Researcher: The target is the 8-oxo-dGTP pyrophosphatase MutT, a NUDIX enzyme from Rhizobium: MLQDRSQPEAPAGVDDVHQAGAVCLRRDRKGQIRVLLVGSRRSGRWGLPKGHIEPGENSRTAAQREAFEEAGVTGVVSEEVFGTFTYFKDGSRNRYRVKVHLLEALSVAESFPEKSVRKTRWFSMKGAIREAAQPGLQKLLQKLL

The starting binder is an antibody Fv: VH: QVQLQESGPGLVKPSETLSLTCTVSGFSLLIDKGHWVRQAPGKGLEWLGVIKYLGSTTYNTPFTSRLTISVDTSKNQFSLKLSSVTAADTAVYYCARERFRYFDHWGQGTLVTVSS VL: EIVLTQSPDFQSVTPKEKVTITCRASQSVGSSLHWYQQKPDQSPKLLIKHASTLQSGIPSRFSGSGSGTDFTLTINSLEAEDAATYYCQQGYSLQWTFGQGTKLEIK

This is the structural model for those sequences.
């Protein structure tokens, strides 16, 4: 398991909830880098495919699973954690800590678990940075420039 | 199965540009990291530089003015160009894959001789 | 630049003996210190990663220890096939470096 060297310990009385997500990347026909974002189920705000790390998974496996479930994307997932970001949900004492892997997209399925409930879109790198809803995700994506 | 293979001319004249290509399989240069390392005859290993994530590079400081590493992700290849070569640049050149700040796979190496 | 200094430069050893090779860093590299074996006319092969973690497929007679600036590679009960040059490498800084190498020969 890779060390999370960029994040401090949670404040007293706040537990981390461990998640993993994927930055799905591909080149379009013109050779430009495209980044996949998914809309949140409720508000449609743009973010990464991500979710809880399940028992028996590491962050790499979870990132791969969530990319398929939320966006139908299958591909090669980085072994190293590219970076992490945190966020809080309204009304929760928990801090969500997301370990993010890079994923080279090799295929996008026509049918996948959350197709009907999440919008997906391939953005330019700058567009993905601009449209990502979470400030921590925006900073993380800037590392790819 | 992870593989790396160096290719390019084995003889380069002084003052010209040394140019090598590493062809990789079993991993993706779009999301991963490739390195160049060289070894002069009878000498130790010398790190030259890395290319990672979408073409970002870092070079060993003495080589920054002469070294260019580039990538063609559609061919899963990355390349080395070293300009203004001298006899001191005669070496076996390796490409290598990084994992977690170490090299877990290496190419077989290719000898480049700089000679008149 | 982080300089890695290995000792000894050369050692002639008898099979089944214990061999110890050291690597000293000019400043702390934490545990980001890795060991490679290179036989004549071959590419380097990873032995030990992160100071003490044995790479998959490497015999258990190899071990590593240390942190910070002082690191040791140990070969317990040397075998003839272990005749090679051994290198340490740090990946702590953005400027990666190798030690100068330690050549082991069999008597």
């Amino acid at each position: 398991m890779l060390q999370d060297r960029s994040q401090p310990e949670a404040p007293a009385g706040v537990d981390d909830v461990h998640q993993a997500g994927a930055v799905c990347l591909r080149r379009d026909r013109k050779g430009q880098i495209r980044v996949l974002l998914v809309g949140s189920r409720r508000s449609g705000r743009w973010g990464l495919p991500k979710g809880h790390i399940e028992p028996g998974e590491n962050s790499r496996t979870a990132a791969q699973r969530e990319a398929f479930e939320e966006a139908g994307v299958t591909g090669v997932v980085s072994e190293e954690v590219f970076g992490t970001f945190t966020y809080f949900k309204d009304g929760s004492r928990n801090r969500y800590r997301v370990k993010v892997h890079l994923l080279e997209a090799l295929s996008v399925a026509e049918s996948f678990p959350e197709k009907s409930v999440r919008k997906t879109r391939w953005f330019s790198m700058k567009g993905a940075i601009r449209e990502a809803a979470q400030p921590g995700l925006q900073k993380l994506l800037q590392k790819l420039l | 199965q992870v593989q790396l293979q160096e290719s390019g001319p084995g003889l380069v004249k002084p003052s010209e540009t040394l140019s090598l290509t590493c062809t990789v399989s079993g991993f993706s240069l779009l999301i991963d990291k490739g390195h160049w390392v060289r070894q002069a005859p009878g000498k130790g290993l010398e790190w030259l530089g890395v290319i990672k994530y979408l073409g970002s590079t870092t070079y060993n400081t003495p080589f920054t003015s002469r070294l260019t590493i580039s990538v063609d992700t559609s061919k899963n290849q990355f390349s080395l160009k070293l300009s203004s070569v001298t006899a001191a640049d005669t070496a076996v050149y390796y490409c290598a894959r990084e994992r977690f700040r170490y090299f877990d796979h290496w190419g077989q190496g290719t000898l480049v001789t700089v000679s008149s | 630049e982080i300089v890695l200094t290995q000792s000894p430069d050369f050692q002639s050893v008898t099979p089944k003996e214990k061999v110890t090779i050291t690597c000293r860093a000019s400043q702390s590299v934490g545990s980001s210190l890795h060991w490679y074996q290179q036989k004549p006319d071959q590419s380097p092969k990873l032995l030990i990663k992160h100071a003490s973690t044995l790479q998959s497929g490497i015999p258990s007679r190899f071990s590593g220890s240390g942190s910070g600036t002082d690191f040791t590679l140990t070969i317990n009960s040397l075998e003839a096939e272990d005749a090679a040059t051994y290198y340490c490498q740090q990946g702590y800084s953005l400027q990666w470096t190798f030690g100068q190498g330690t050549k082991l020969e069999i008597k």

Where do they meet?

Modeller: Mostly along the target's strands. Heavy-chain L30, I31, Y53 and L54 cover a largely hydrophobic patch that includes target L25, I33, V76, F82, L102 and L144, while CDR-H3 meets the acidic target loop at E79 and E80. Numbering is sequential along each chain. Every structure and outcome here is a computed prediction, not a laboratory measurement.

Researcher: How does the first step go, with heavy-chain L30D and I31F in CDR-H1?

Modeller: It scores far below the start. L30 originally rests against target L25 and E104, and I31 nestles among V76, V77, S78, L102 and E104. The variant cannot be placed reliably. An acid near E104 or an oversized ring could each be responsible.

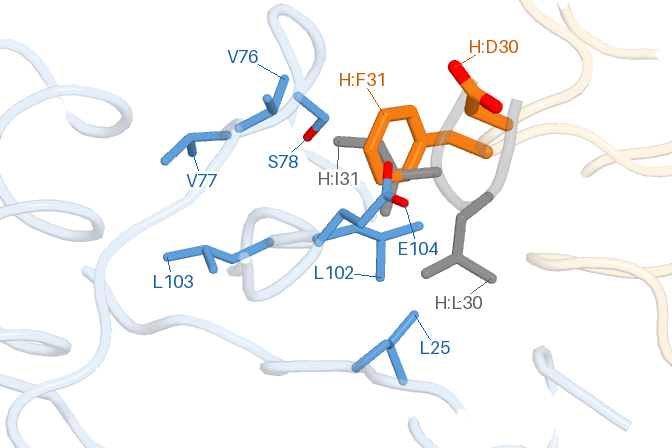
Heavy-chain L30D and I31F near target L25, V76, L102 and E104, with old side chains gray, new ones orange and target residues blue. Only one of the repeated predictions is pictured each time, with dashes for its possible hydrogen bonds; the text goes by what most predictions agree on, which may be fewer bonds.

Researcher: What about heavy-chain Y53F and L54G in CDR-H2?

Modeller: They are predicted to diminish binding sharply. Y53 lies against target F82, L102 and L144, and L54 against I33 and L144, but no dependable pose emerges after the swaps. Glycine removes a hydrophobic side chain and may loosen the loop, though the missing tyrosine hydroxyl could also matter.

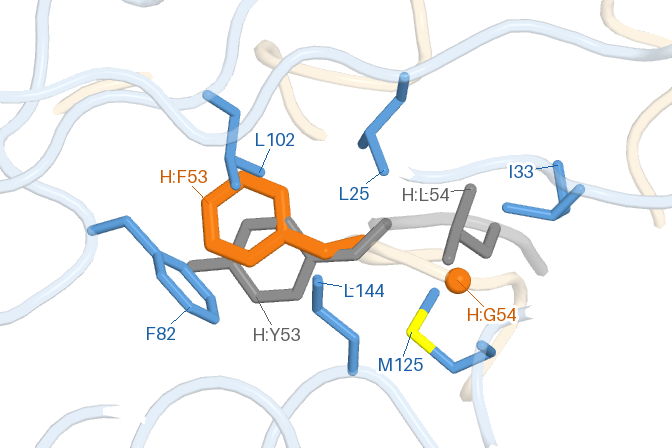
Heavy-chain Y53F and L54G, laid onto the earlier pose, near target I33, F82, L102 and L144.

Researcher: And heavy-chain L30W with I31Y?

Modeller: That scores far below the start, which remains the running best. The aliphatic packing around target L25, V76 and L102 gives way to an uncertain placement. The large rings may crowd these strands, but their effects cannot be separated.

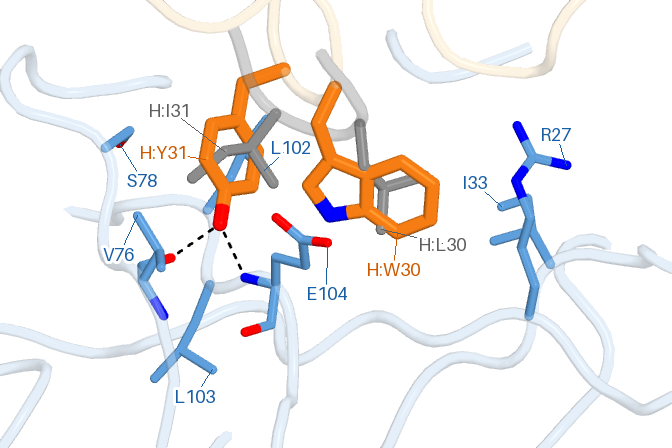
Heavy-chain L30W and I31Y near target R27, I33, V76, L102 and E104.

Researcher: What does heavy-chain F100Q do in CDR-H3?

Modeller: It is predicted to boost binding and joins the running best. Glutamine gives up the ring's packing against target E79 and E80 but keeps the backbone hydrogen bond to E80, and heavy-chain R97 gains a salt bridge to E79. A polar side chain plausibly suits this charged loop better.

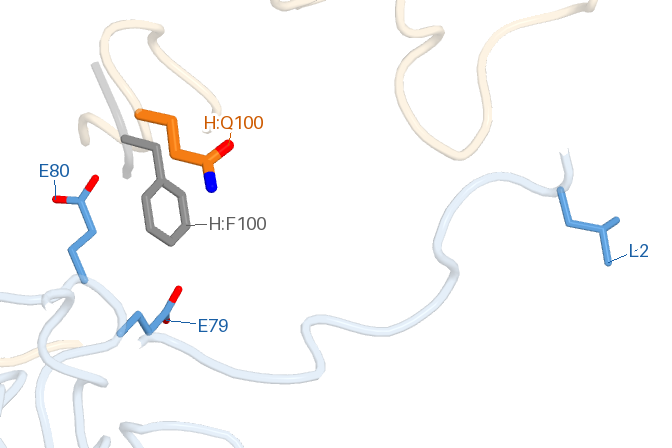
Heavy-chain F100Q beside target E79 and E80.

Researcher: Next is heavy-chain S56R, in CDR-H2.

Modeller: It scores about level with the running best and is not kept. Serine has no stable target contact, whereas arginine hydrogen-bonds to the backbone of target K143 and L145. The cost of ordering a long, flexible side chain may cancel that gain.

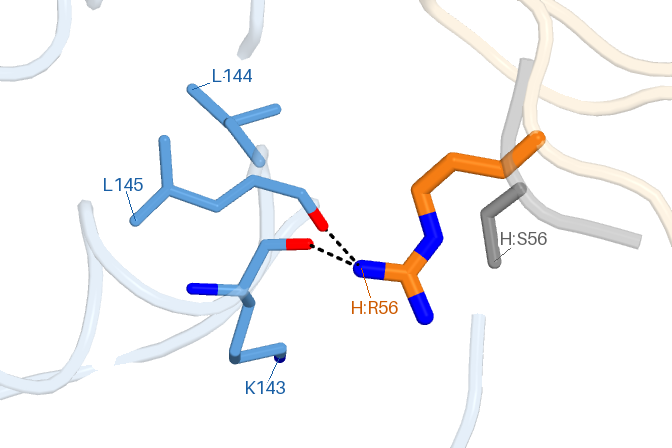
Heavy-chain S56R near target K143, L144 and L145.

Researcher: How do heavy-chain L30E and L54I fare?

Modeller: They score below the running best. Glutamate forms a salt bridge with target R27, but leaves L25 and stays against the acidic E104. Heavy-chain framework residue T73 also loses its hydrogen bond to R27. Isoleucine keeps leucine's partners, target I33 and L144, so position 30 is the likelier cause, though this step does not isolate it.

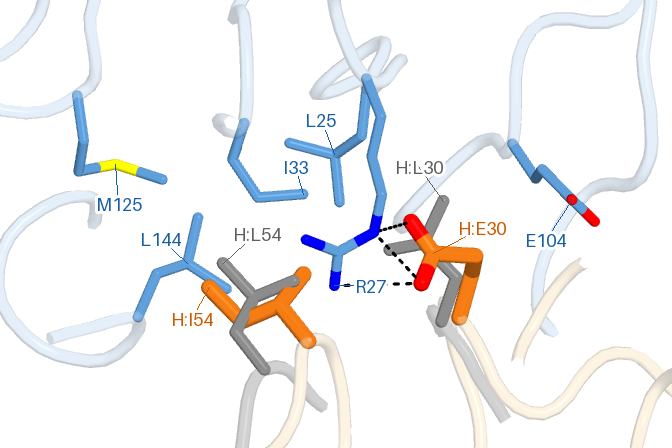
Heavy-chain L30E and L54I near target L25, R27, I33, E104 and L144.

Researcher: Suppose heavy-chain S56R comes with R99L in CDR-H3.

Modeller: This pair scores above the running best, and both swaps carry forward. R56 again reaches the backbone of target K143 and L145. Leucine gives up arginine's salt bridge to target E79 but still leans on that residue. Heavy-chain S28 gains packing against target V76 and E104, while heavy-chain Q100 loses its backbone bond to E80. Since S56R alone makes little difference, R99L appears to supply the gain, at least alongside R56.

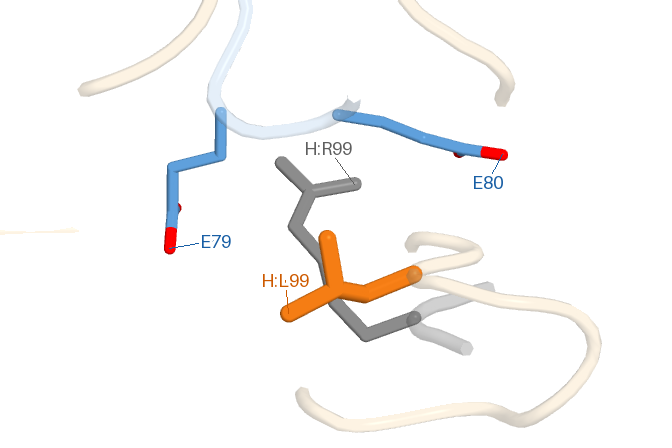
Heavy-chain R99L beside target E79 and E80.

Researcher: Then heavy-chain Y53D and L99I?

Modeller: Predicted binding diminishes greatly. Aspartate keeps target L102 but loses F82 and L144. Isoleucine still touches target E79, and heavy-chain Q100 regains its bond to E80. The probable cause is trading a ring for a short, charged group on a hydrophobic surface.

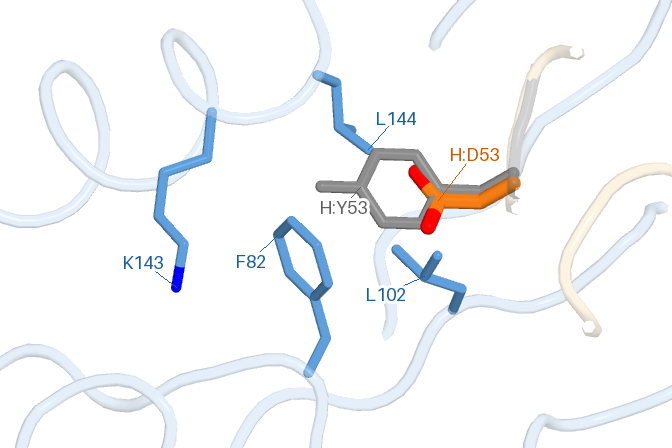
Heavy-chain Y53D near target F82, L102 and L144.

Researcher: What happens with heavy-chain F103L in CDR-H3?

Modeller: Predicted binding is essentially unchanged, and phenylalanine stays. Neither side chain makes lasting contact with the target, which may explain the indifference.

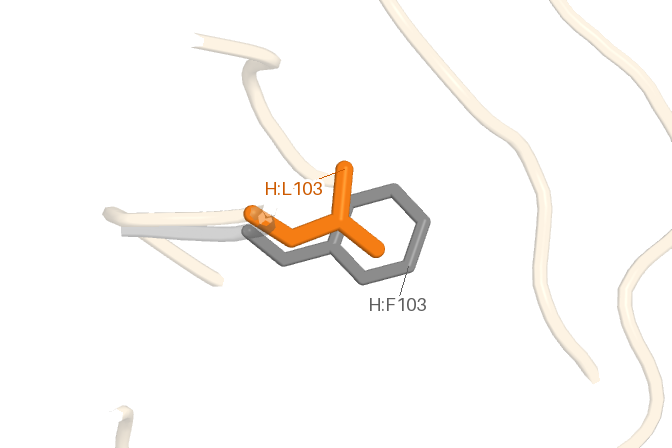
Heavy-chain F103L, with no target residue close enough to draw.

Researcher: And heavy-chain Y53W?

Modeller: It roughly ties the running best, so tyrosine remains. Tryptophan covers the same target F82, L102 and L144, and the backbone bond from heavy-chain Q100 to target E80 returns. There seems to be room for a larger ring, but no reward for it.

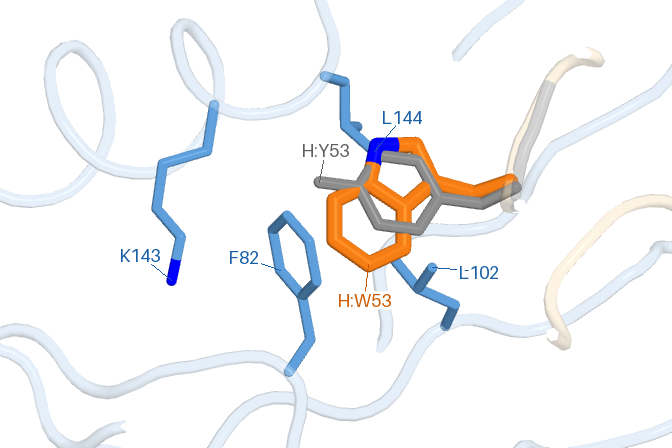
Heavy-chain Y53W near target F82, L102 and L144.

Researcher: Where do heavy-chain S28W and I31P, in CDR-H1, land?

Modeller: Far below the running best. S28 hydrogen-bonds to target E104, and I31 fits between the V76 and L102 strands, whereas the variant has no trustworthy pose. Tryptophan removes the small hydroxyl side chain and proline may distort the loop, so either could be to blame.

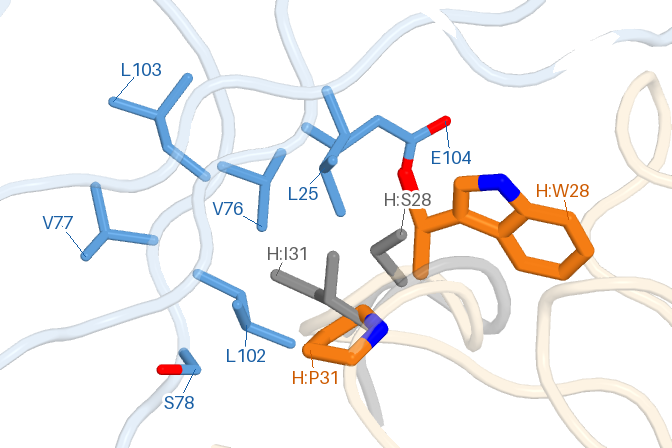
Heavy-chain S28W and I31P near target V76, S78, L102 and E104.

Researcher: What of heavy-chain R56L with R101K in CDR-H3?

Modeller: They score about even with the running best, and neither is adopted. Leucine loses arginine's bonds to the target backbone and only grazes L145, while heavy-chain Q100 recovers its bond to target E80. Neither residue at position 101 engages the target steadily. The R56 bonds look dispensable.

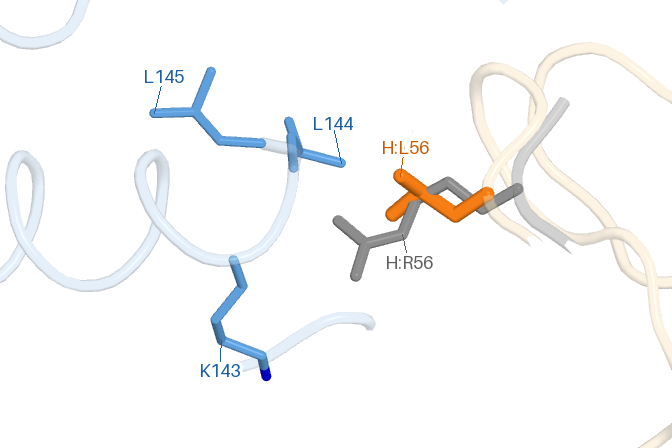
Heavy-chain R56L near target K143, L144 and L145.

Researcher: How about heavy-chain L30V and I31Y?

Modeller: This step is predicted to diminish binding severely. The old side chains sit against target L25, V76, L102 and their neighbours, but the new ones cannot be located with confidence. Every variant replacing I31 behaves this way, suggesting a tight fit there, although each carries a second swap.

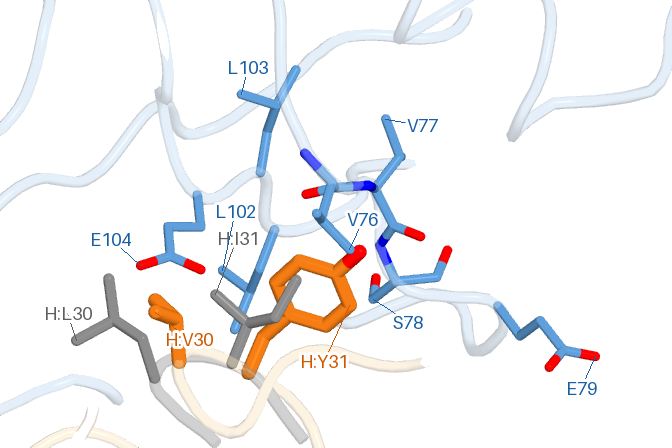
Heavy-chain L30V and I31Y, laid onto the earlier pose, near target V76, S78, L102 and E104.

Researcher: And heavy-chain R56W?

Modeller: Tryptophan scores below the running best, so arginine stays. Bonds to the backbone of target K143 and L145 give way to a bond to the L144 backbone and packing against L145. Heavy-chain Q100 also regains its bond to target E80. These contacts do not explain the drop.

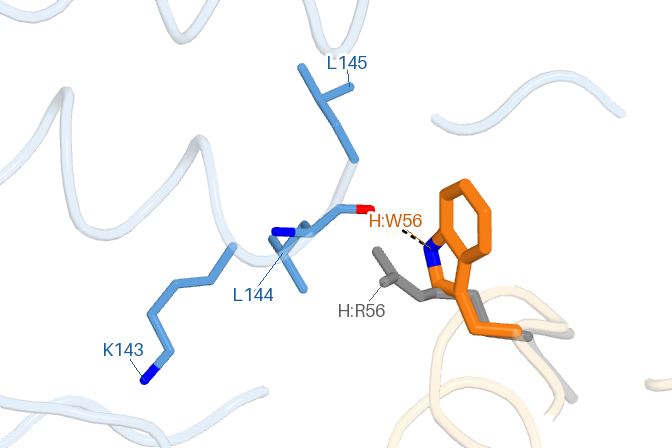
Heavy-chain R56W near target K143, L144 and L145.

Researcher: What comes of heavy-chain L30F and Q100H?

Modeller: Together they are predicted to boost binding, and both are kept. Phenylalanine retains target L25 and E104 and extends to R26, R27 and I33. Histidine rests against target E80 as glutamine does, while heavy-chain S28 loses its packing against E104. The broader coverage by F30 is a plausible reason, but neither swap appears alone.

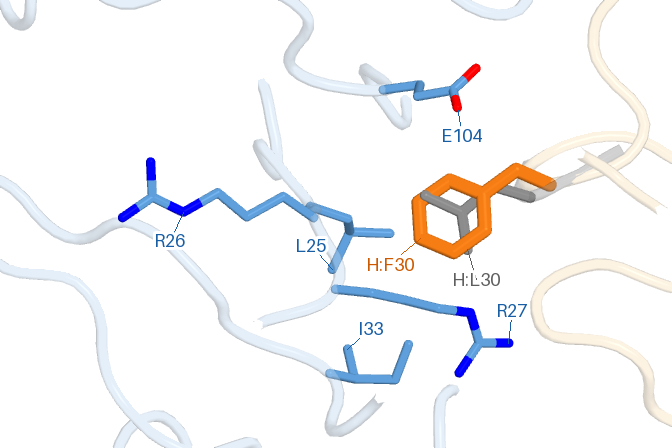
Heavy-chain L30F near target L25, R26, R27, I33 and E104.

Researcher: Which design is best overall?

Modeller: The one with heavy-chain L30F, S56R, R99L and F100H. It scores far above the start, with a confidently predicted interface: VH: QVQLQESGPGLVKPSETLSLTCTVSGFSLFIDKGHWVRQAPGKGLEWLGVIKYLGRTTYNTPFTSRLTISVDTSKNQFSLKLSSVTAADTAVYYCARELHRYFDHWGQGTLVTVSS VL: EIVLTQSPDFQSVTPKEKVTITCRASQSVGSSLHWYQQKPDQSPKLLIKHASTLQSGIPSRFSGSGSGTDFTLTINSLEAEDAATYYCQQGYSLQWTFGQGTKLEIK

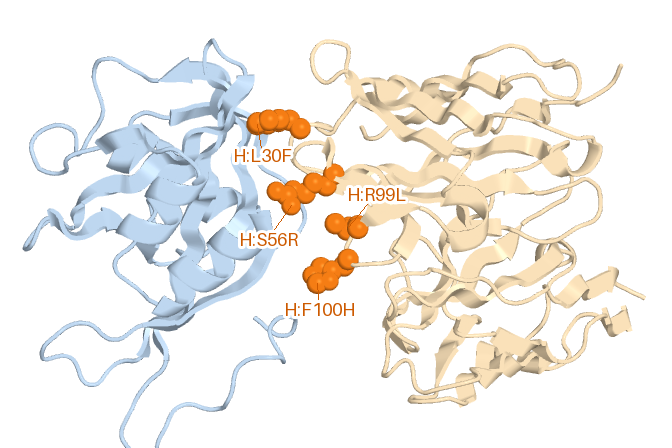
The final complex, with the target pale blue, the binder pale orange and side chains that differ from the start as orange spheres.

Researcher: So what does this target want from a binder?

Modeller: The predictions favor closely fitted hydrophobic heavy-chain residues over the strands: F30 across target L25 and R27, I31 between V76 and L102, tyrosine or tryptophan at 53 against F82, and an aliphatic side chain at 54 against I33 and L144. Around them, heavy-chain S28 and D32 hydrogen-bond to target E104 and S78, respectively.

At the acidic loop, heavy-chain K33 and R97 pair with target E80 and E79. Not every neighbour needs a positive charge: leucine is favored at heavy-chain 99, and glutamine or histidine at 100.

The predictions argue against replacing heavy-chain I31 with an aromatic residue or proline, putting acids at 30 or 53, or shrinking 54 to glycine, though all these warnings come from paired swaps. Heavy-chain 56 tolerates serine, arginine or leucine, but tryptophan is disfavored.